A minibinder against a sigma-70 region 4 protein from Ligilactobacillus agilis

The surface covered by the binder was a mostly helical one, mixing charged side chains with aromatic and aliphatic ones. It belonged to an RNA polymerase sigma-70 region 4 domain-containing protein from Ligilactobacillus agilis. All structures and binding effects described here were computed, and none was measured in a laboratory.

Target sequence, possibly one domain of the protein: MSDYQEVYDYFKHYKTIHEAITRLEERLETIKSKYELQAQKYSAEPSGKGGKPASYDTMLMQTERLYKQLEKLYYEADKIKATFDKQSILVDDQLAMRVIEMYFFDGMSHQEVAINLHLAPSRVSQLKRKGLECINLN

Starting binder, 73 residues: MKKKIKKLLLILYRIDRKLHDMKHRVKIFLLRNDKYNPKVRKLGKRIQKIIKFLKKIVKILKDELKYLLKKEK

Structure prediction before any mutation:
Amino acid sequence: MSDYQEVYDYFKHYKTIHEAITRLEERLETIKSKYELQAQKYSAEPSGKGGKPASYDTMLMQTERLYKQLEKLYYEADKIKATFDKQSILVDDQLAMRVIEMYFFDGMSHQEVAINLHLAPSRVSQLKRKGLECINLN
Amino acid sequence: MKKKIKKLLLILYRIDRKLHDMKHRVKIFLLRNDKYNPKVRKLGKRIQKIIKFLKKIVKILKDELKYLLKKEK
Repeated sequence: MSDYQEVYDYFKHYKTIHEAITRLEERLETIKSKYELQAQKYSAEPSGKGGKPASYDTMLMQTERLYKQLEKLYYEADKIKATFDKQSILVDDQLAMRVIEMYFFDGMSHQEVAINLHLAPSRVSQLKRKGLECINLN
Repeated sequence: MKKKIKKLLLILYRIDRKLHDMKHRVKIFLLRNDKYNPKVRKLGKRIQKIIKFLKKIVKILKDELKYLLKKEK
């Protein structure tokens, strides 16, 4: 039987990974937007050169490591979700599993979960604890 | 009856994981290839819409089967 805090921290890690994914995606968009702006200035000049500006290879080098990091983050997040999905089918209290899914994996706040399920906030807290106690990480 | 419903739920969860993996692969593909390939961007966006629709259907089916499982108890 897995400890409550161990299960909580494991699923909380999914939220941390998604925050990192968001920051990484924003960084990739920033790098690509800077390249796009440079390409527009280059194309607007009367040089007669079509095609990609010289900075294209630099943009590819800057982003390649970040794409690899993004793939790793997606893989790790998917492993955590798969563990939850497998265990949640085994638990009788499916409302509790729905609460955990909404809070940890759908990115909902405690209040959003309560509103969506038409439950008191104290009931959401009870179901979350009860559900985490039923999950085995093995 | 309850055993069959649990088997169907397992199948739906496996499909959902595959759809999630496809969503990530398409997103990375678009991030790498979208600025200079308008056909690629358009195709990728259409695929993203299809995946989103399929994930919605899987969610509805999972919710219906979970309801039936609760009722059978």

The starting binder could not be placed reliably on the target. Each variant was made from the working design, the best so far, and compared with it. All changes were to binder residues.

The first variant changed Lys27 to Leu in the first helix, with Lys35 to Arg and Tyr36 to His in the loop. None had known contacts. Once these changes were made, the binder was predicted to grip more loosely. Its position remained uncertain, leaving no structural explanation, and the changes were dropped.

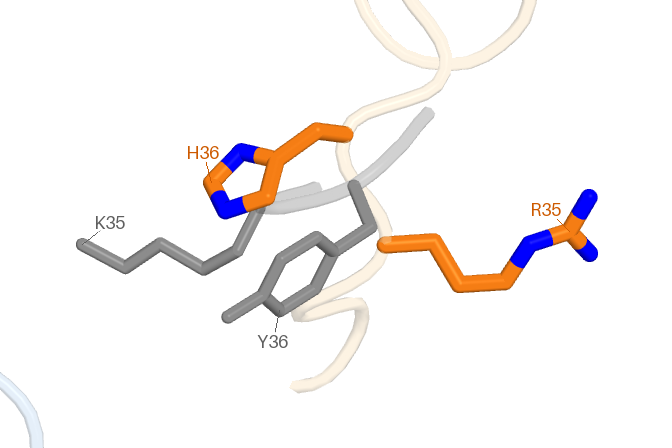
Lys35 to Arg and Tyr36 to His, with the old binder overlaid on the new pose, old side chains gray and new ones orange; target residues, blue in close-ups, are too distant to appear. The close-ups each come from a single predicted structure, whose polar contacts are dashed; the text goes by what most predictions agree on, which may be fewer bonds.

His20 to Ser altered another first-helix residue with no known contacts. The predicted result was an improvement in binding. The binder now took up a defined position, with Ser20 just brushing target Asp78. The smaller side chain may have let the helix settle closer. This became the working design.

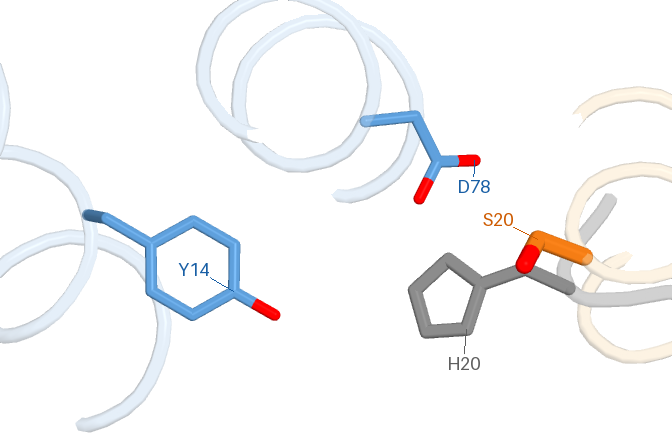
His20 to Ser, with target Tyr14 and Asp78.

Asp21 to Asn and Ile28 to Val came together in the first helix. Asp21 had grazed target Asp78, and Ile28 had rested on target Tyr67, Leu70, Glu71 and Tyr74. Predicted binding stayed put. Asn21 still grazed Asp78, while the shorter Val28 lost Tyr74, which hydrogen-bonded to binder Lys27 instead. These shifts may have balanced, and neither change was kept.

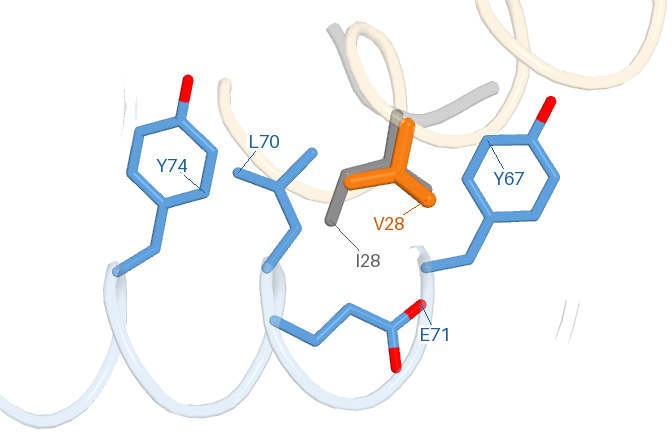
Ile28 to Val, with target Tyr67, Leu70, Glu71 and Tyr74.

Lys73 to Asn changed the binder's C-terminal residue, which had no lasting contact. With it, the modelled grip was about as tight as before. Asn73 met target Asp92 only lightly, and although binder Lys6 gained packing on target Ile89 and binder Lys66 paired with target Glu101, these apparently added little. It was not adopted.

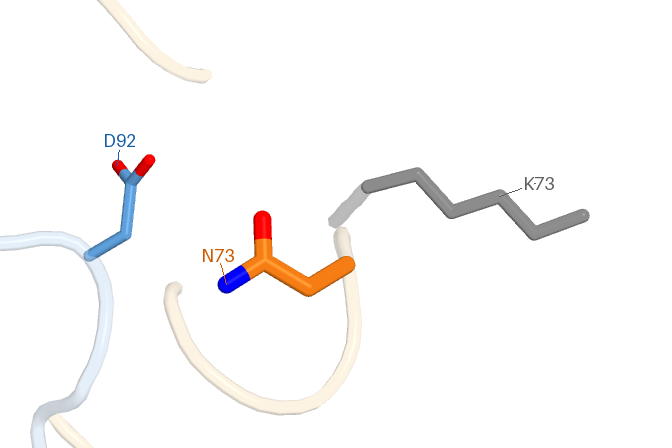
Lys73 to Asn, with the old binder overlaid on the new pose, beside target Asp92.

Asp63 to Tyr replaced a second-helix residue that had no regular partner. The result was a large improvement in predicted binding. Tyr63 lay against target Arg98 and hydrogen-bonded to it and to Glu101. Nearby, binder Lys59 and Lys62 formed salt bridges with target Asp106 and Glu101, and binder Lys66 hydrogen-bonded to target Ser88. Tyrosine offers a flat ring for an arginine to lean on and a hydroxyl with long reach, which probably anchored this helix. The change joined the working design.

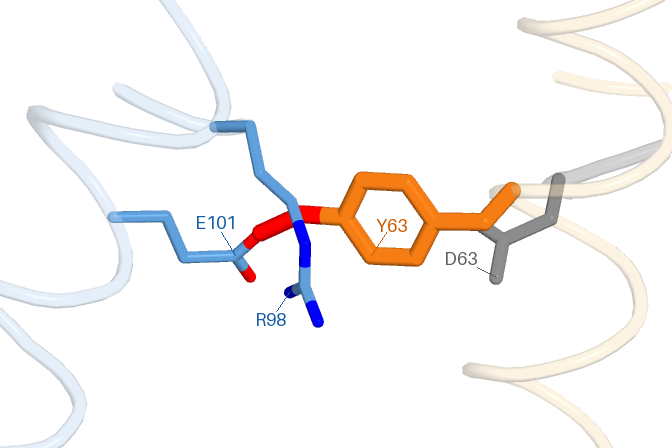
Asp63 to Tyr, with target Arg98 and Glu101.

Arg17 to Lys was paired with Tyr63 to Leu. In the first helix, Arg17 had formed a salt bridge with target Asp85, hydrogen-bonded to the Asp78 backbone and touched Ala82, despite lying near Lys81. Tyr63 had held target Arg98 and Glu101. Predicted binding went down sharply. Lys17 kept no stable contact, Leu63 only packed on Arg98, and binder Lys62 and Lys66 lost polar contacts. Lysine lacks arginine's broad bonding group and leucine has no hydroxyl, so either change could have been responsible. Both were dropped.

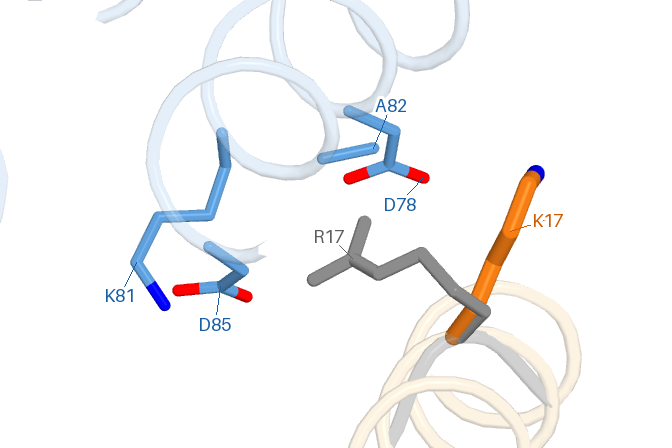
Arg17 to Lys, with target Asp78, Lys81, Ala82 and Asp85.

Leu10 to Thr and Lys66 to Gly altered both helices. Leu10 had packed on target Ile89, while Lys66 had lain along target Gln94 and hydrogen-bonded to it and Ser88. Once they were made, the computed grip was far looser. Both new residues scarcely reached the target, and binder Tyr63 lost its bond to target Glu101. Reduced packing, lost hydrogen bonds and glycine's tendency to weaken a helix may all have contributed. The working design stood.

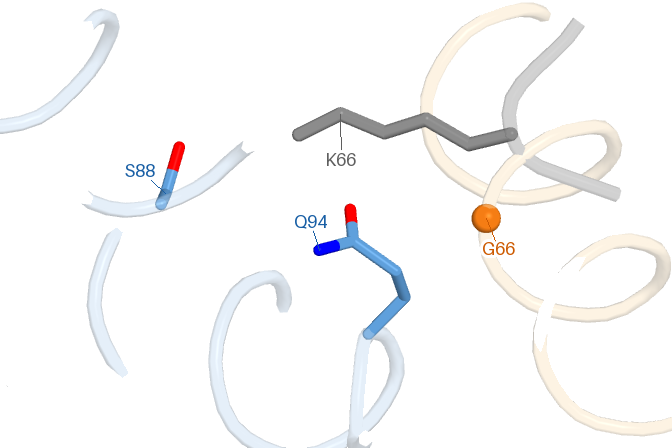
Lys66 to Gly, with target Ser88 and Gln94.

Tyr13 to Phe removed the hydroxyl from a first-helix ring resting on target Ala82, Asp85 and Lys86. The predicted result was no real change in binding. Phe13 covered the same residues, suggesting that the ring did the work. Tyr13 was retained.

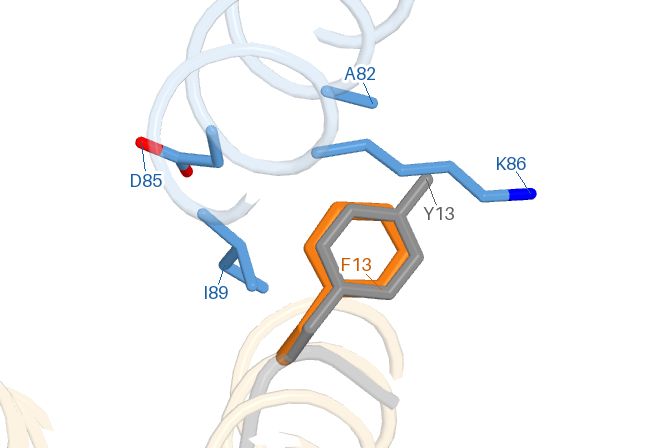
Tyr13 to Phe, with target Ala82, Asp85, Lys86 and Ile89.

Lys27 to Val, Ile28 to Leu and Tyr36 to Trp were combined. Lys27 had brushed target Glu25 and Tyr74, Ile28 had packed on target Glu71 and Tyr74, and Tyr36 had no settled contact. Predicted binding fell steeply, and the binder could no longer be placed reliably. Losing a positive charge near Glu25 or reshaping residue 28 might have been the cause, but no contacts were available to check. All were discarded.

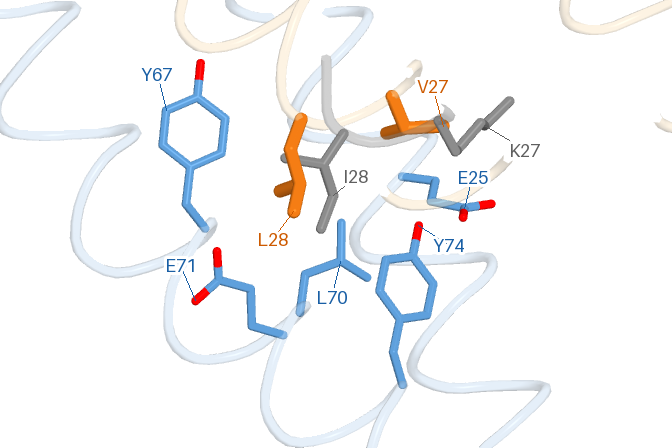
Ile28 to Leu and Lys27 to Val, with target Glu25, Tyr67, Leu70, Glu71 and Tyr74.

Lys6 to Gln, Leu9 to Val and Ile28 to Val all lay in the first helix. Lys6 had grazed target Ile89, Leu9 had packed on it, and Ile28 had sat on target Glu71 and Tyr74. With these changes, the binder was expected to hold far more loosely. Gln6 and Val9 kept similar contacts, and Val28 exchanged Tyr74 for Tyr67, which hardly explained so large a loss. Val28 had been tolerated in an earlier setting, and valine's poor fit to helices was only one possible cause. None was kept.

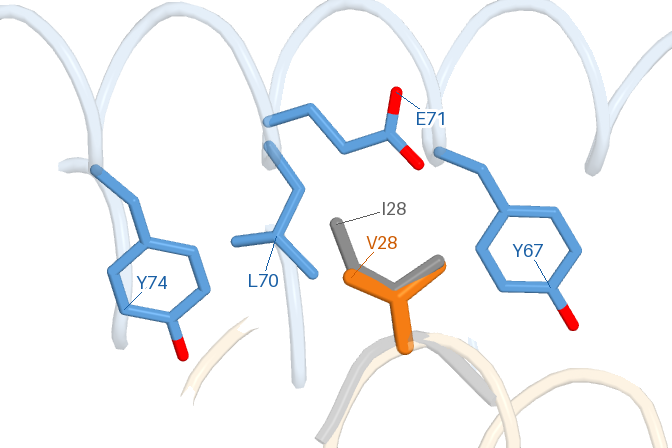
Ile28 to Val, with target Tyr67, Leu70, Glu71 and Tyr74.

Asp21 to Lys in the first helix came with Tyr67 to Asp in the second. Neither old residue was in regular contact. The outcome was an improvement in predicted binding. Lys21 just reached target Asp78, and Asp67 touched nothing consistently. A positive charge may have suited the acidic neighborhood of residue 21, but the contacts explained little and the changes were not separated. Both entered the working design.

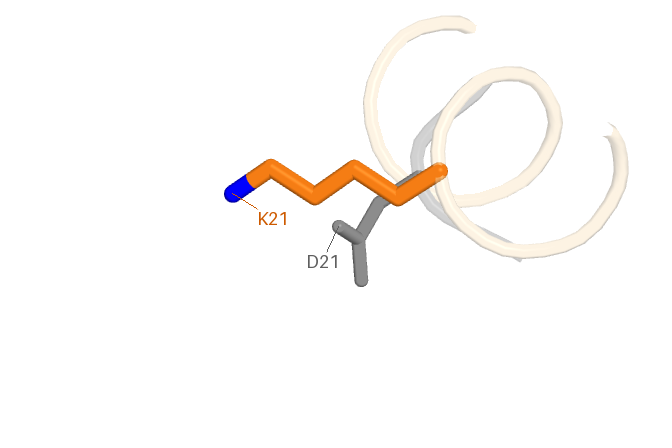
Asp21 to Lys, with no target residue near enough to draw.

Lys27 to Arg, Lys70 to Gln and Lys73 to Asn were made together. Lys27 had packed against target Glu25 in a salt bridge, while the other lysines, toward the C-terminus, had no stable partners. Predicted binding went up. Arg27 kept the salt bridge. Gln70 and Asn73 packed on target Gln94 and Asp92, respectively, and hydrogen-bonded to their backbones, while binder Leu69 also reached Gln94. The amides may have secured the binder's tail, although Asn73 alone had made no difference earlier. All three were carried forward.

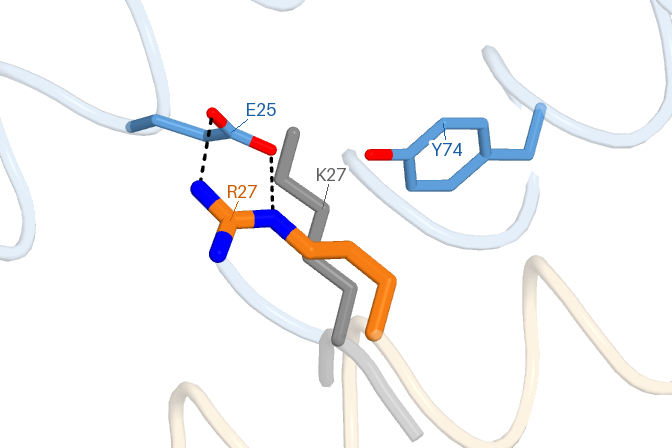
Lys27 to Arg, with target Glu25 and Tyr74.

His24 to Asn and Asn33 to Tyr changed the first helix, where His24 had leaned on target Tyr74 and Asn33 had no lasting contact. Once they were made, the predicted grip was about the same. Asn24 still met Tyr74 and Tyr33 found no partner, so the interface seemed little altered. Neither was adopted.

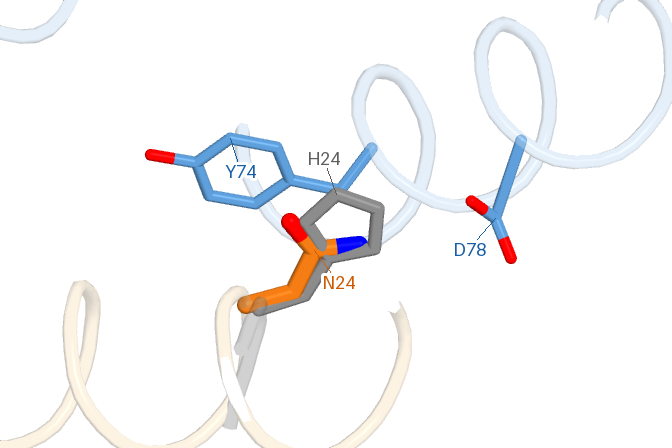
His24 to Asn, with target Tyr74 and Asp78.

Arg17 to Asp, Tyr36 to Leu and Asn73 to Ser were combined. Arg17 had held target Asp78, Ala82 and Asp85, Tyr36 had brushed target Tyr35 and Met59, and Asn73 had bonded to the target's Asp92 backbone. The result was a predicted loss of binding. Asp17 gave up the salt bridge and put a negative charge near Asp78, while Leu36 and Ser73 lost contact. The charge reversal was a plausible cause, though it was not isolated. The changes were dropped.

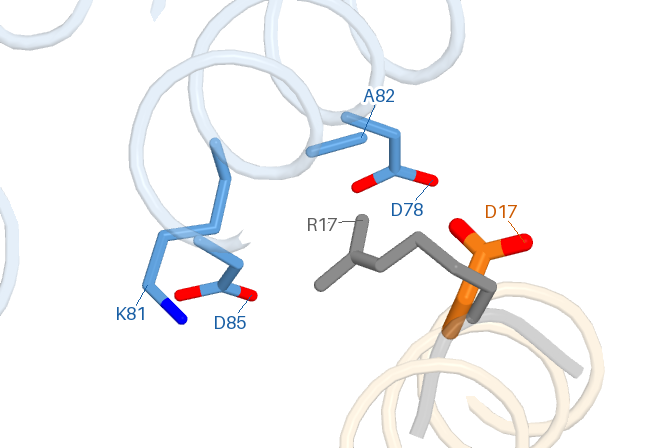
Arg17 to Asp, with target Asp78, Lys81, Ala82 and Asp85.

Lys66 to Gln changed the second-helix residue that had bonded to target Ser88 and Gln94. Computed binding held level. Gln66 still packed on and bonded to Gln94, and exchanged Ser88 for Arg98. A long polar side chain apparently sufficed without a charge. Lys66 stayed.

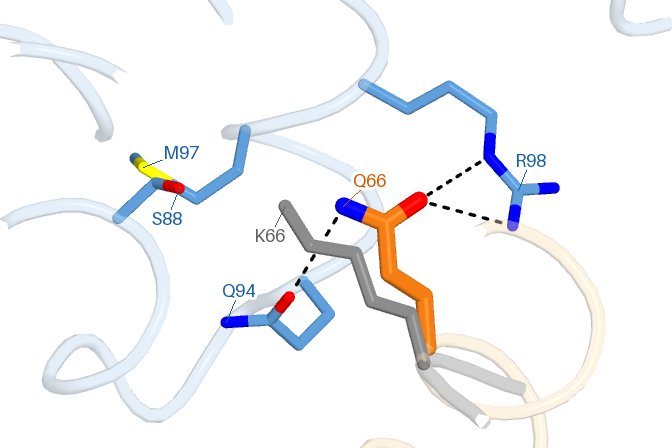
Lys66 to Gln, with target Ser88, Gln94, Met97 and Arg98.

His24 to Asn was tried alone, replacing the ring that touched target Tyr74. With it, the binder was predicted to grip about as tightly as the working design. Asn24 kept that packing and added a hydrogen bond to target Asp78, which perhaps merely replaced a bond to water. His24 remained.

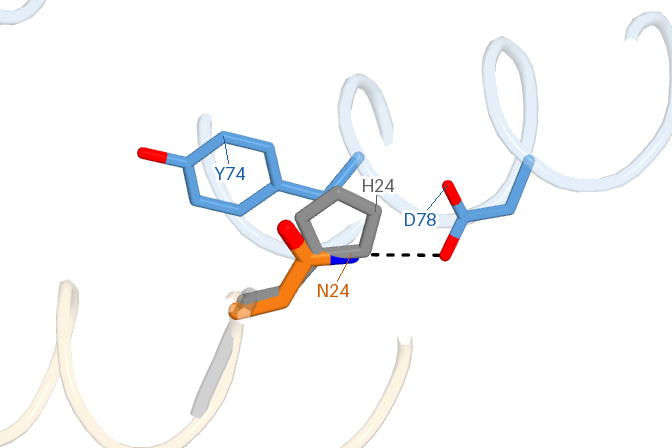
His24 to Asn, with target Tyr74 and Asp78.

Tyr13 to Phe was repeated in the updated working design, where Tyr13 still lay on target Ala82, Asp85 and Lys86. The result was no appreciable change in modelled binding. Phe13 preserved those contacts, again suggesting that the hydroxyl was dispensable. It was not adopted.

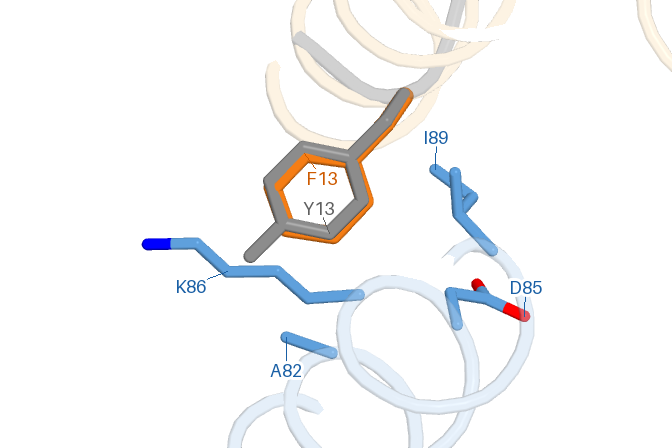
Tyr13 to Phe, with target Ala82, Asp85, Lys86 and Ile89.

Glu72 to Leu replaced an unpartnered residue at the end of the second helix. Predicted binding stayed where it was. Leu72 made no lasting contact either, so the position probably lay outside the interface. Glu72 was retained.

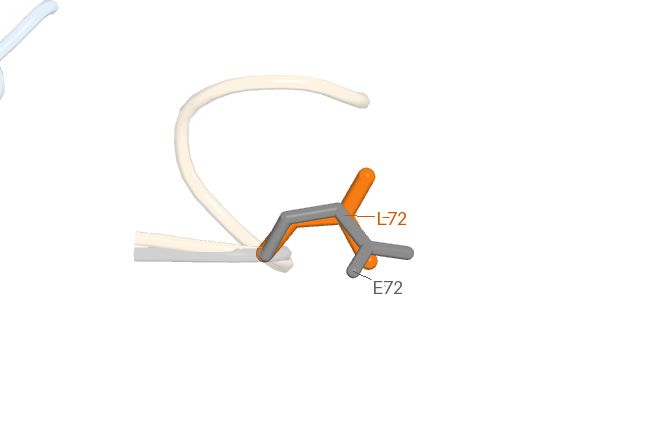
Glu72 to Leu, with no target residue near enough to draw.

The best design overall carried His20 to Ser, Asp21 to Lys, Lys27 to Arg, Asp63 to Tyr, Tyr67 to Asp, Lys70 to Gln and Lys73 to Asn. It was predicted to bind far better than the starting binder, with a confidently modelled interface.

Final sequence: MKKKIKKLLLILYRIDRKLSKMKHRVRIFLLRNDKYNPKVRKLGKRIQKIIKFLKKIVKILKYELKDLLQKEN

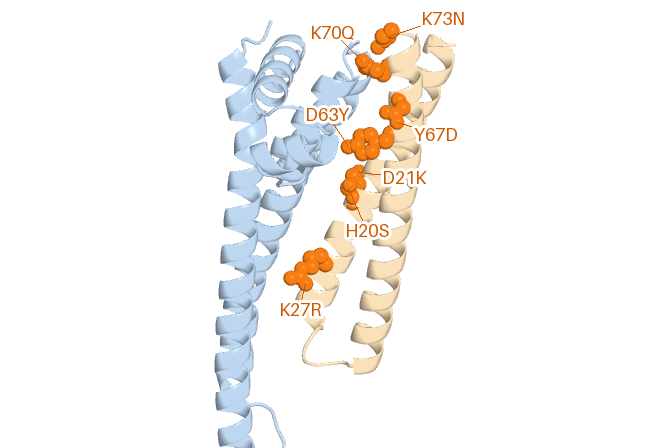
The final complex, with the target pale blue, the binder pale orange and side chains differing from the start as orange spheres.

On the binder's second helix, the predictions most clearly favored tyrosine at 63, reaching target Arg98 and Glu101. Lysines at 59 and 62 matched target Asp106 and Glu101, and either lysine or glutamine at 66 served to hold target Gln94. Amides at 70 and 73 suited the target backbone at Gln94 and Asp92, although their benefit appeared only in combination.

On the first helix, the predictions favored leucines at 9 and 10 against target Ile89, an aromatic ring at 13, arginine at 17 facing target Asp85, and a small serine at 20. The best design also had positive residues at 21 and 27, near target Asp78 and Glu25, and isoleucine at 28 on target Leu70, Glu71 and Tyr74. Positions 24 and 72 tolerated the replacements tried. The changes to avoid, each seen only within combinations predicted to bind worse, were lysine or aspartate at 17, leucine at 63, glycine at 66, shorter side chains at 9 or 10, and hydrophobic residues at 27.